Variants of a Nanobody Against a Photobacterium Epimerase/Dehydratase-Family Protein

The target is an NAD-dependent epimerase/dehydratase domain-containing protein from Photobacterium, and the sequence shown may be one domain of it.

Target sequence: MKISVCGCGWLGTPLAERLKRDGMNVWGSRRTEDGCAELSRKGITPVRLSLPGEPASLSDFLNTDVLVINVPPGRQEGAVPAFVNNISALLQQAQQSGCQRVLFISTTGVYGNVSGQVTESTPVQPDTASGHAHVQLEEKLFTEWGSRAVVLRPAGLIGPNRHPIKFLAGREAIVNGGDPVNLIHLDDVIEAICLIIKTWPGGEVLHLAAPQHPTREAYYCQMAERAGLPVPHFQPWEDRQAKWIDASATCAKLGLTIQHADLMAMTPEL

The site lies toward the end of this chain. One helix offers Glu217, Ala218, Cys221 and Glu225; nearby loops add Pro214, Thr215, Val231, Trp237 and Asp239. It is a mixed surface, with small and greasy patches set among acidic side chains.

The binder is a nanobody, a single antibody domain that reaches its target through three loops, CDR1, CDR2 and CDR3. Residues are numbered sequentially along each chain.

Starting binder sequence: QVQLVESGGGLVQAEGSLRLSCLVSGDTSNTEFIGWYRQAPGKQREFVARIVTSKYKVYADSVRGRFTISKDNSKKTLYLQMGSLQPEDTAVYYCRLYKGTDYWGQGTQVTVSS

Predicted structure:
């Protein structure tokens, strides 16, 4: 089985490595020659790609059994419209090149500022430019690919060298200290993706979050202390119903057991 | 299960002091915070103070500088030292422990006379 990972970055590289260990023929994209060299050393066929890319170099990459789209929008001005256009063009080229199936890595940000329990059937209400862009691409995928498409919406990603405490430590007047945390570990996302490729729940939206949803204040204060970082300080907050992502249906459908389920028991990997 | 029992309430004159205690029993593993809330007659229950970690405590603006929250882990007791008490501090004071589920005590009455 040939798997093409578009966006072999922080999640994409360890995903590609896992798929390679599982016996797949894995192709991966990077924007730089150094990134491509890294992939080659890992036994992953590299494609140098800065979207939208050259059509000729893309035909072999996109002639694949599964295309995993794991490319975030950039942060600079104009990056979000470009993201929509570039991924749309990539999807069109994928159809023309013989791509069989697409897994789109979206975001739980598409739910916006909804209240309470969020399931996979909860209507999307994006409230950011990035959220709107992801919804547009999800809709395009289902319209044009049908059961050949799967959408996965992970919560905030944590794992090696990545934890929000890096940015929150020592800050003051942080809002929403009583809101539930919605996070998912890299290992659990990789396992979910492997199960999606194996079982292919076509035409479906899936999402992932750890089952524990501590308050932001309790969680990040504990994470700072365990990491030896300055404790973040939150504004006073009142109890309220903010969203918490319930991934139990996705887990049941995939047969997934979340390994990093007890967020409060973890130490940040910085 | 967790049980919380408050004590130390009573009648005190304005500018006086009082110390509340909350005895904690049961499984406190995975506690996110423990603290004090109060409810005056005809008002909604309001936040007073909480301990989130051994190094991080939060106070409502109305009590900052006058009240001190602390705990003694060996005695499994949460304290609220209340100083410079005013008639507006009159309320039933409740102990709260949160660990994904809320636990509340029965409350203890504090009355501050002028």
């Amino acid at each position: 089985m040939k798997i093409s990972v578009c966006g072999c970055g922080w999640l994409g590289t360890p995903l590609a490595e896992r798929l390679k260990r599982d016996g797949m023929n894995v192709w991966g994209s990077r924007r730089t020659e150094d990134g491509c060299a890294e992939l080659s050393r890992k036994g992953i066929t590299p494609v140098r790609l800065s979207l939208p890319g050259e059509p000729a170099s893309l035909s072999d990459f996109l002639n694949t059994d599964v295309l995993v789209i794991n490319v975030p929008p950039g942060r600079q001005e104009g990056a979000v419209p470009a993201f929509v256009n570039n991924i749309s063009a990539l999807l069109q080229q994928a159809q023309q090149s013989g791509c069989q199936r697409v897994l789109f890595i979206s975001t739980t940000g598409v739910y916006g500022n909804v209240s309470g329990q969020v399931t996979e059937s909860t209507p999307v209400q994006p409230d950011t430019a990035s959220g709107h862009a992801h919804v547009q691409l999800e809709e395009k995928l289902f319209t044009e690919w049908g059961s050949r498409a799967v959408v996965l919406r992970p919560a905030g990603l944590i794992g090696p060298n990545r934890h929000p405490i890096k940015f929150l430590a020592g800050r003051e007047a942080i809002v929403n200290g009583g809101d539930p945390v919605n996070l998912i570990h890299l290992d659990d996302v990789i396992e979910a993706i492997c199960l999606i490729i194996k079982t292919w729940p076509g035409g479906e939206v899936l999402h992932l979050a750890a089952p524990q949803h501590p308050t932001r204040e309790a969680y990040y204060c504990q994470m700072a202390e365990r990491a030896g970082l300055p404790v973040p300080h939150f504004q006073p907050w009142e109890d309220r119903q903010a969203k918490w992502i319930d991934a139990s249906a996705t887990c049941a459908k995939l047969g997934l057991t979340i390994q990093h389920a007890d967020l409060m028991a973890m130490t940040p990997e910085l | 299960q967790v049980q919380l029992v408050e004590s130390g309430g009573g009648l005190v004159q304005a500018e006086g002091s009082l110390r509340l205690s909350c005895l904690v029993s049961g499984d406190t593993s995975n506690t996110e915070f423990i603290g004090w809330y109060r409810q005056a007659p005809g008002k909604q229950r309001e936040f007073v103070a909480r301990i989130v970690t051994s190094k991080y405590k939060v106070y409502a603006d109305s009590v900052r500088g006058r009240f001190t929250i602390s705990k003694d882990n060996s005695k499994k007791t949460l304290y609220l030292q209340m100083g410079s008490l005013q008639p507006e501090d009159t309320a039933v004071y409740y102990c709260r422990l949160y660990k994904g589920t809320d636990y509340w005590g029965q409350g203890t009455q504090v009355t501050v006379s002028s």

In the starting model, binder Glu32 and Phe33 from CDR1 meet Thr215 and Trp237. Arg50, Val52, Thr53 and Tyr56 from CDR2 line the helix and its surroundings, and Arg96 from CDR3 pairs with Asp239. The structures are models, and every verdict on binding is computed too, from how a structure prediction model scored the interface; nothing here is a measurement. Each variant is compared with the template, the best design so far, and replaces it only if predicted to bind better.

Problem: Binder Val52, in CDR2, nestles against target Glu217, Ala218 and Cys221. The mutation V52F puts a large aromatic ring there. Categorise V52F: affinity-enhancing, affinity-reducing, or affinity-neutral.

Solution: Affinity-reducing, by a large predicted margin. The model finds no placement of the variant it can trust, so no new contacts can be read. A likely reason is size: phenylalanine is much bulkier than valine, and the space beside the helix may not admit it. The template is unchanged.

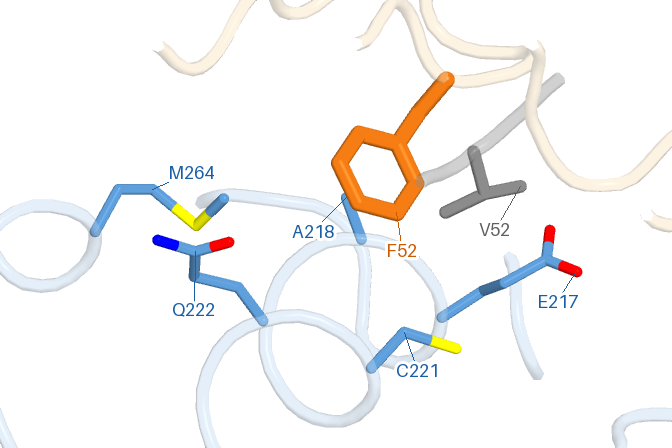
Close-up of V52F, with the old side chain in gray, the new one in orange and target residues, including Glu217, Ala218 and Cys221, in blue. Each close-up shows one of several predicted models, with close polar atoms joined by dashes; only those that persist from model to model count as bonds in the text.

Problem: Tyr98 sits in CDR3 and only grazes target Thr215. Y98F keeps the ring and removes its hydroxyl. True or false: with Y98F, the binder no longer binds the target as well as the template.

Solution: True; it is predicted to bind much less well. The complex loses its reliable modelled pose. Phenylalanine lacks tyrosine's polar group, which may matter here, but so light a contact with Thr215 does not explain so large a drop. The template stays as it was.

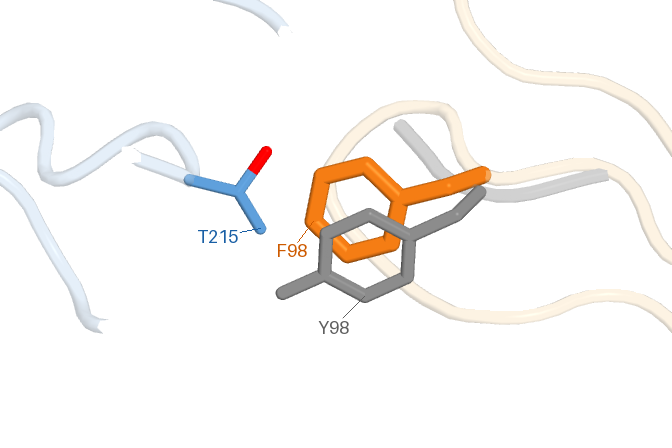
Close-up of Y98F, laid onto the earlier design's pose, beside target Thr215.

Problem: Two mutations come together, S29I + T53V. Ser29, in CDR1, has no lasting contact with the target. Thr53, in CDR2, touches Cys221 and Glu225 and hydrogen-bonds to Glu225. Is the pair harmful or helpful to the complex with the target?

Solution: Helpful, according to the prediction, and the variant becomes the template. Ile29 still touches nothing on the target, while Val53 now rests on Ala218. Elsewhere, binder Lys55 gains a salt bridge with Glu225, and Tyr56 gives up its packing on His233 and its hydrogen bond to the backbone of Phe234. The new charge pairing may outweigh those losses, but the two mutations are not separated, so neither can claim the gain.

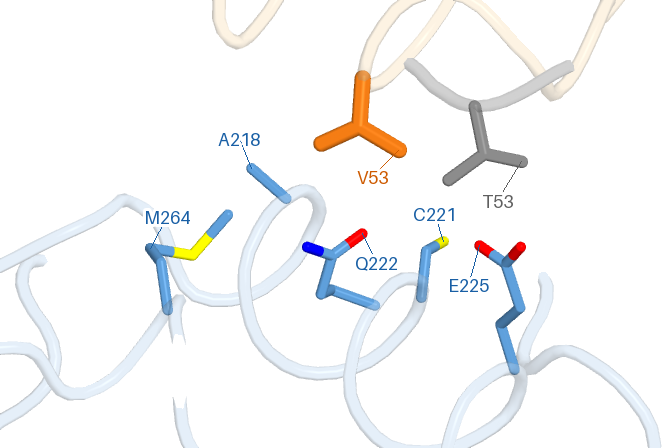
Close-up of T53V, with target residues including Ala218, Cys221 and Glu225.

Problem: F33L + V53H changes two loops. Phe33, in CDR1, packs against target Trp237, and Val53, in CDR2, rests on Ala218. Leucine is greasy but not aromatic; histidine is polar and larger than valine. Tell me whether F33L + V53H affects how the binder binds the target.

Solution: It seems to: predicted binding weakens greatly. No dependable pose emerges. Losing an aromatic partner for Trp237 and placing a polar ring against Ala218 are both plausible causes, and this variant cannot say which matters more. The template is kept.

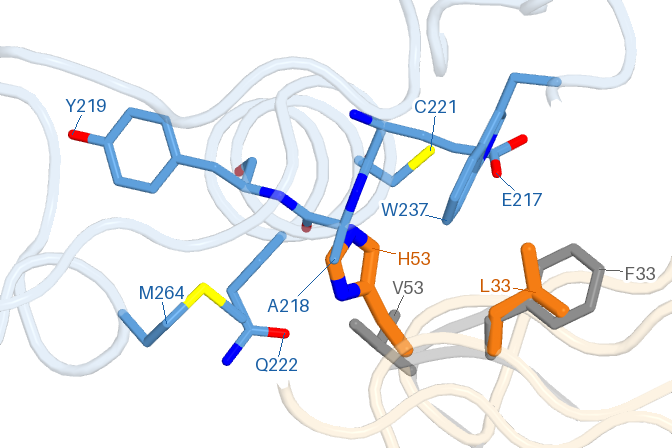
Close-up of F33L and V53H, laid onto the earlier design's pose, with target residues including Ala218 and Trp237.

Problem: Asp102, in CDR3, lies close to target Asp239, negative charge near negative charge. D102A removes the binder's charge. Categorise D102A: affinity-enhancing, affinity-reducing, or affinity-neutral.

Solution: Affinity-reducing, and strongly so in the prediction. Relief from repulsion might have been expected to help, yet the model no longer settles on a credible pose. The contacts with the target do not explain this. The template carries on with Asp102.

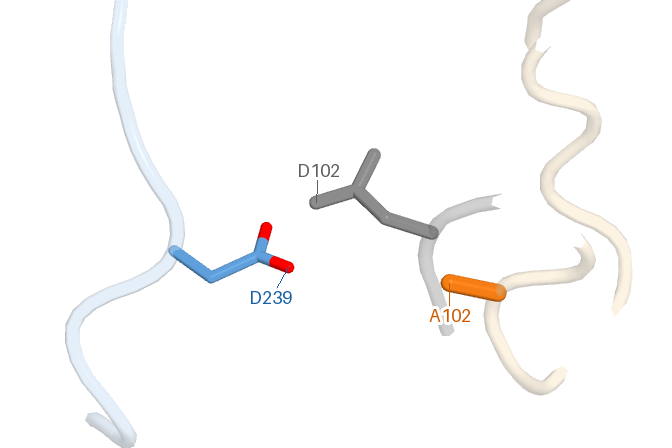
Close-up of D102A, with target Asp239.

Problem: Arg96, in CDR3, hydrogen-bonds to the backbone of target Trp237 in the current template; in the starting model it paired with Asp239 instead. R96H swaps a long, charged side chain for a shorter ring. True or false: with R96H, the binder no longer binds the target as well as the template.

Solution: True; it is expected to bind far less well, and the modelled pose is no longer trustworthy. Histidine is shorter than arginine and carries positive charge less reliably, so it may be poorly equipped to serve this acidic corner. Arg96 remains in the template.

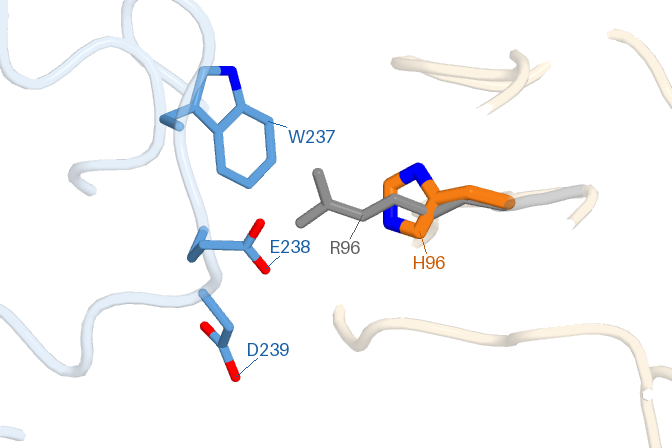
Close-up of R96H, laid onto the earlier design's pose, with target Trp237, Glu238 and Asp239.

Problem: Lys57 lies at the far end of CDR2 and makes no lasting contact with the target. K57I trades its charge for a greasy, branched side chain. Is K57I harmful or helpful to the complex with the target?

Solution: Helpful, by prediction, and the mutation is carried forward in the template. Ile57 does not touch the target either, so the interface contacts leave the improvement unexplained.

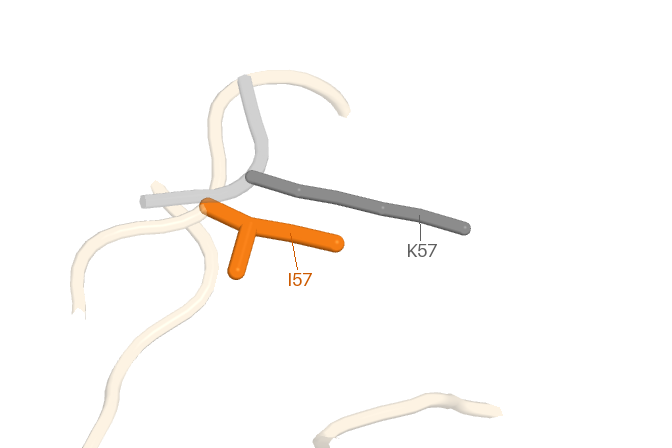
Close-up of K57I, where no target residue is near enough to be drawn.

Problem: Position 98 returns. In the present template, Tyr98 packs on target Thr215. Y98R replaces the aromatic ring with a long, positively charged chain. Tell me whether Y98R affects how the binder binds the target.

Solution: It seems to: predicted binding improves by a large margin, and Arg98 enters the template. Arg98 itself merely brushes Thr215, so its own contact has shrunk. Meanwhile binder Asn30, in CDR1, gains a hydrogen bond to target Asp262. That bond may contribute, though it is a modest explanation for so large a change.

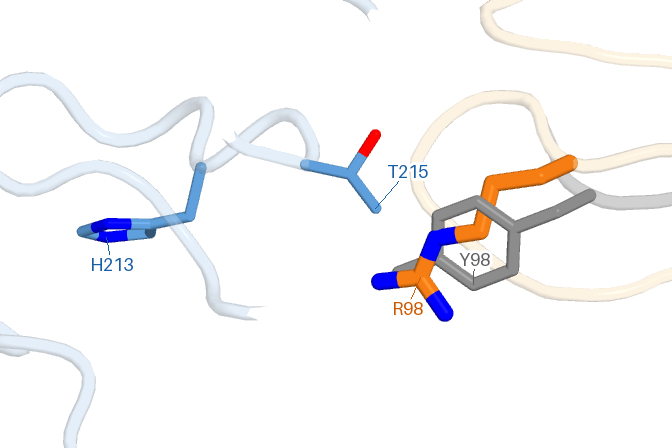
Close-up of Y98R, with target His213 and Thr215.

Problem: E32W + R96Y replaces two charged residues with aromatic ones. Glu32, in CDR1, packs on target Pro214 and Ala218 and hydrogen-bonds to both the backbone and the side chain of Thr215. Arg96 now forms a salt bridge with Asp239. Categorise E32W + R96Y: affinity-enhancing, affinity-reducing, or affinity-neutral.

Solution: Affinity-reducing, with a steep predicted fall and no firm pose. Neither tryptophan nor tyrosine carries the charge it replaces, so the salt bridge to Asp239 cannot be remade at position 96. How much each mutation costs is not resolved. The template is untouched.

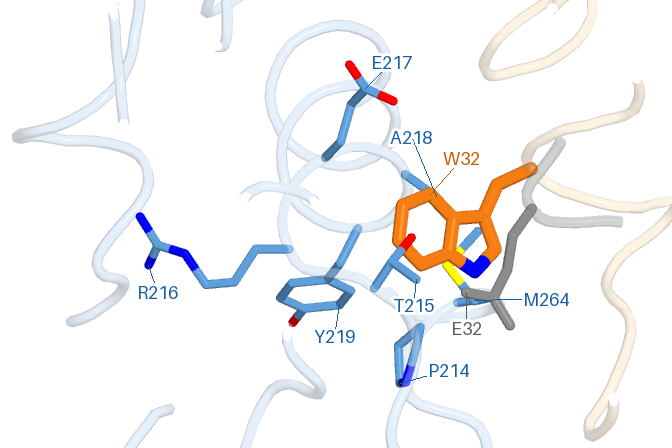
Close-up of E32W, laid onto the earlier design's pose, with target residues including Pro214, Thr215 and Ala218.

Problem: V53P + R98K looks mild on paper. Val53 rests on target Ala218, and Arg98 just reaches Thr215. Proline is still nonpolar, and lysine still positive. True or false: with V53P + R98K, the binder no longer binds the target as well as the template.

Solution: True; it is predicted to bind much less well. Pro53 keeps its contact with Ala218, Lys98 packs on Thr215, and Tyr56 touches His233, but Val52 loses Ala218. Proline restricts the backbone, which might disturb CDR2 nearby. Still, the contacts change little for so large a loss, and the blame cannot be divided. The template stands.

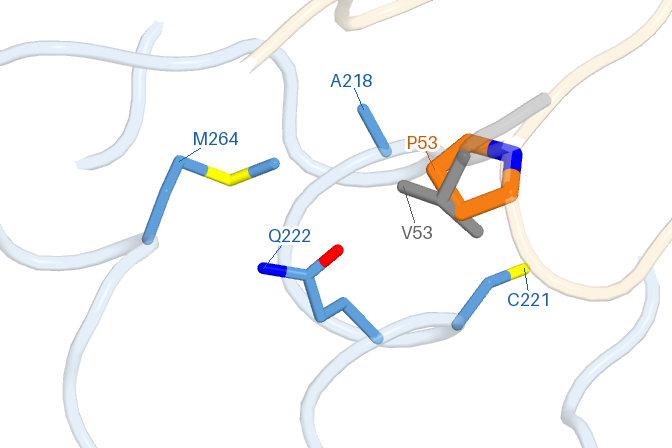
Close-up of V53P, with target Ala218, Cys221, Gln222 and Met264.

Problem: F33Y + R98T gives Phe33, which packs on target Trp237, a hydroxyl, and replaces Arg98, at the edge of Thr215, with a short, uncharged residue. Is the pair harmful or helpful to the complex with the target?

Solution: Harmful, and severely so in the computed ranking, with no pose to rely on. A polar group on the ring facing Trp237, or the loss of positive charge at 98, could be responsible; the pair leaves that open. Both original residues stay in the template.

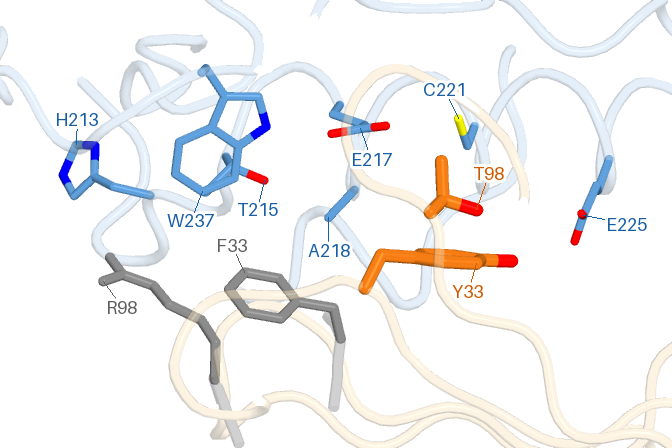
Close-up of F33Y and R98T, with target residues including Thr215 and Trp237.

Problem: R96K tests position 96 alone. Arg96 holds a salt bridge with target Asp239, and lysine has the same charge. Tell me whether R96K affects how the binder binds the target.

Solution: It seems to: predicted binding weakens greatly, even though Lys96 keeps the salt bridge. What changes is that binder Asp102 now sits close to Asp239, and this like-charge repulsion may offset some of the pairing. The template retains arginine.

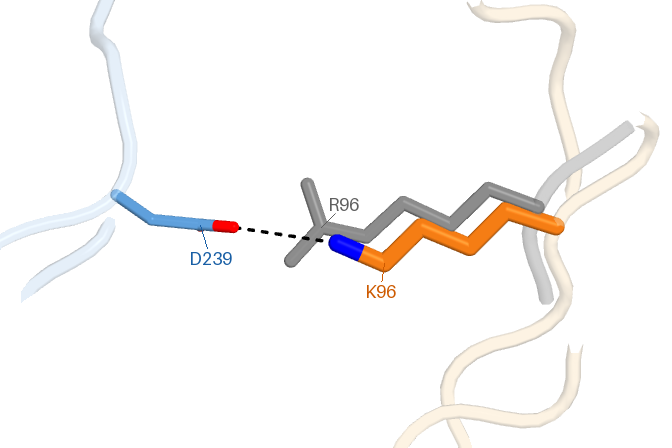
Close-up of R96K, with target Asp239.

Problem: Thr31, in CDR1, has no lasting contact with the target. T31V replaces its hydroxyl with a methyl group, at nearly the same size. Categorise T31V: affinity-enhancing, affinity-reducing, or affinity-neutral.

Solution: Affinity-neutral, as far as the prediction can tell. Val31 makes no lasting contact either, which fits a small change away from the target. With nothing gained, the template keeps Thr31.

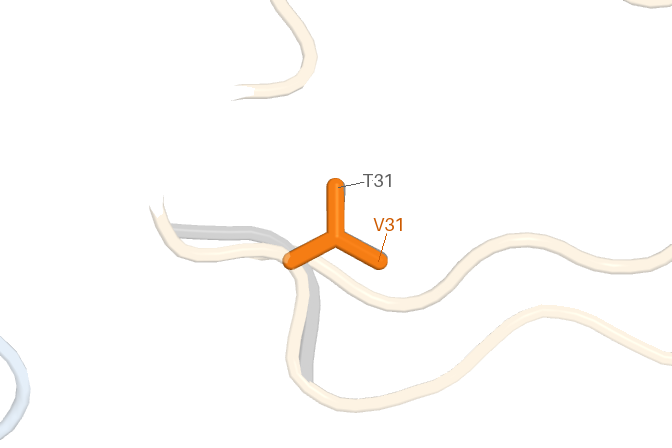
Close-up of T31V, where no target residue is near enough to be drawn.

Problem: V52I + V53T alters neighbours in CDR2. Val52 packs on target Glu217, Ala218 and Cys221; Val53 rests on Ala218. Isoleucine is slightly larger than valine, and threonine brings back the residue that position 53 had at the start. True or false: with V52I + V53T, the binder no longer binds the target as well as the template.

Solution: True; the model expects it to bind far less well. Ile52 keeps Glu217 and Ala218 but loses Cys221, Thr53 hardly meets Gln222, and Lys55 loses its salt bridge with Glu225. That lost charge pairing is a reasonable suspect, though which mutation causes it is unclear. The template is retained.

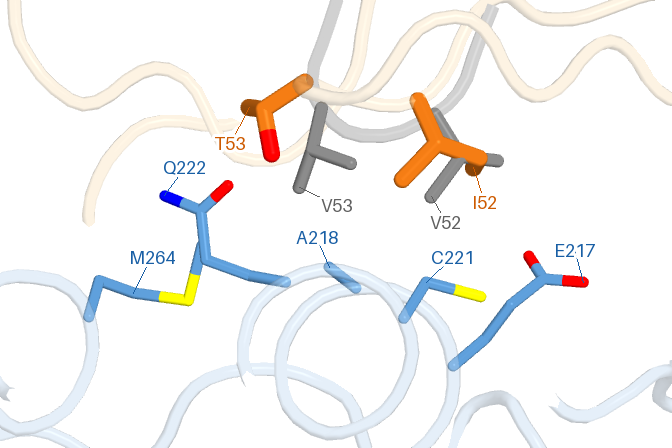
Close-up of V52I and V53T, with target residues including Glu217, Ala218 and Cys221.

Problem: Lys55, in CDR2, forms a salt bridge with target Glu225. K55D reverses its charge. Is K55D harmful or helpful to the complex with the target?

Solution: Harmful, with a large predicted loss. Asp55 has no lasting contact with the target, and the packing Tyr56 gains on His233 does not make up for it. The likely reason is simple: a negative side chain cannot pair with Glu225 and would tend to be repelled by it. Lys55 stays in the template.

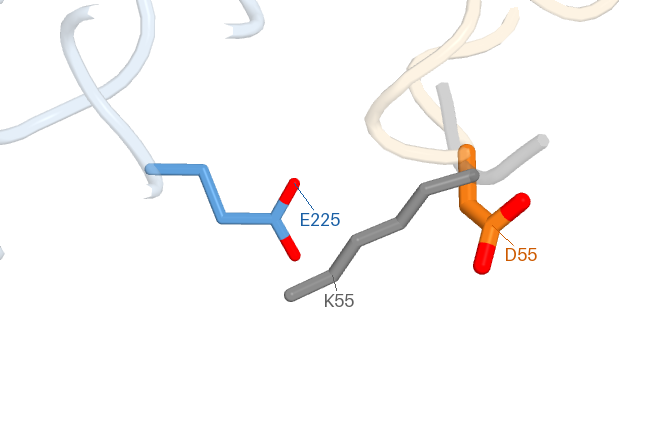
Close-up of K55D, with target Glu225.

Problem: F33L + V52M exchanges two greasy residues for two others. Phe33 packs on target Trp237, and Val52 on Glu217, Ala218 and Cys221. Tell me whether F33L + V52M affects how the binder binds the target.

Solution: It seems to: binding is predicted to weaken severely, and the pose becomes unreliable. Greasiness alone is apparently not enough. Leucine lacks the aromatic ring, and methionine is longer than valine; either could upset the fit. The template does not change.

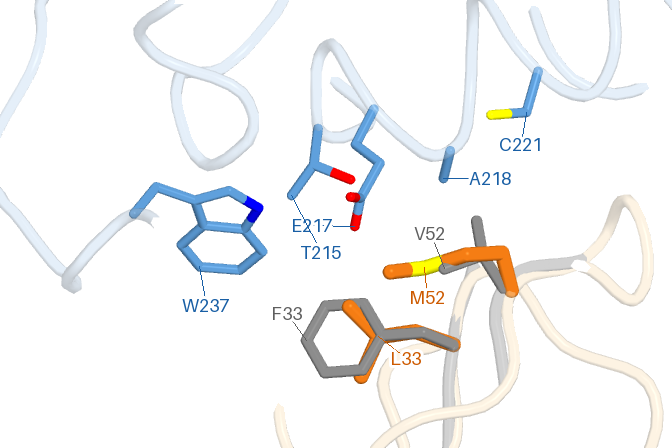
Close-up of F33L and V52M, laid onto the earlier design's pose, with target residues including Glu217, Ala218, Cys221 and Trp237.

Problem: R50M + R96K touches two arginines. Arg50, in CDR2, forms a salt bridge with target Glu217 and packs on Trp237; Arg96 forms one with Asp239. Categorise R50M + R96K: affinity-enhancing, affinity-reducing, or affinity-neutral.

Solution: Affinity-reducing, again by a wide predicted margin and without a convincing pose. Methionine has no charge to offer Glu217. But R96K is already predicted to be very costly alone, so the share due to R50M stays unknown. The template is kept.

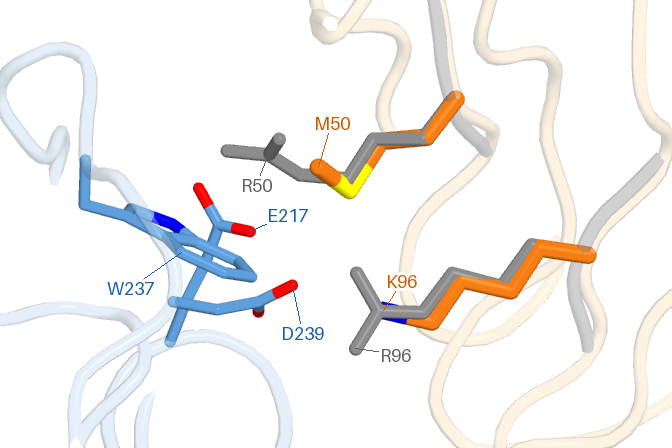
Close-up of R50M and R96K, laid onto the earlier design's pose, with target Glu217, Trp237 and Asp239.

The best design overall is therefore the template that carries S29I + T53V + K57I + Y98R, predicted to bind far better than the starting binder.

Final binder sequence: QVQLVESGGGLVQAEGSLRLSCLVSGDTINTEFIGWYRQAPGKQREFVARIVVSKYIVYADSVRGRFTISKDNSKKTLYLQMGSLQPEDTAVYYCRLRKGTDYWGQGTQVTVSS

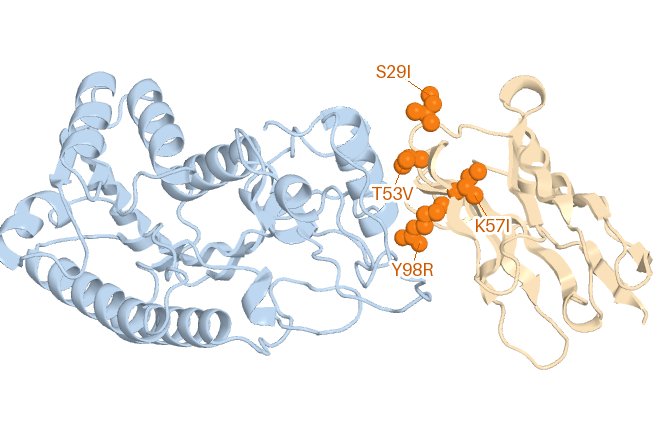
The whole final complex, with the target in pale blue, the binder in pale orange and the side chains that differ from the start as orange spheres.

What, then, does this target want from a binder? The predictions favor positive charge placed opposite its acidic residues. Lys55 faces Glu225, and reversing its charge is costly. Arg96 faces Asp239, and there arginine is favored over both histidine and lysine, so charge alone is not enough. Arg50 faces Glu217 and probably deserves keeping, although it was never tested by itself.

Between these charges, the predictions favor a compact, nonpolar residue at position 52, against Ala218 and Cys221; phenylalanine is strongly disfavored, and the larger isoleucine and methionine also fail, though only in company. Valine at 53 belongs to the best design, but every test there was paired. Phenylalanine at 33 suits Trp237, with the same caution about leucine and tyrosine. Glu32, which meets Thr215, is worth preserving until it is tested alone.

At position 98, arginine is favored over tyrosine, and tyrosine over phenylalanine, for reasons the contacts only partly show. Asp102 is best left alone despite its awkward closeness to Asp239. Away from the contacts, position 31 tolerates valine, and isoleucine at 57 helps without touching the target. What to avoid is bulk at 52, negative charge at 55, and the assumption that a similar side chain, or even a preserved salt bridge, guarantees a similar prediction.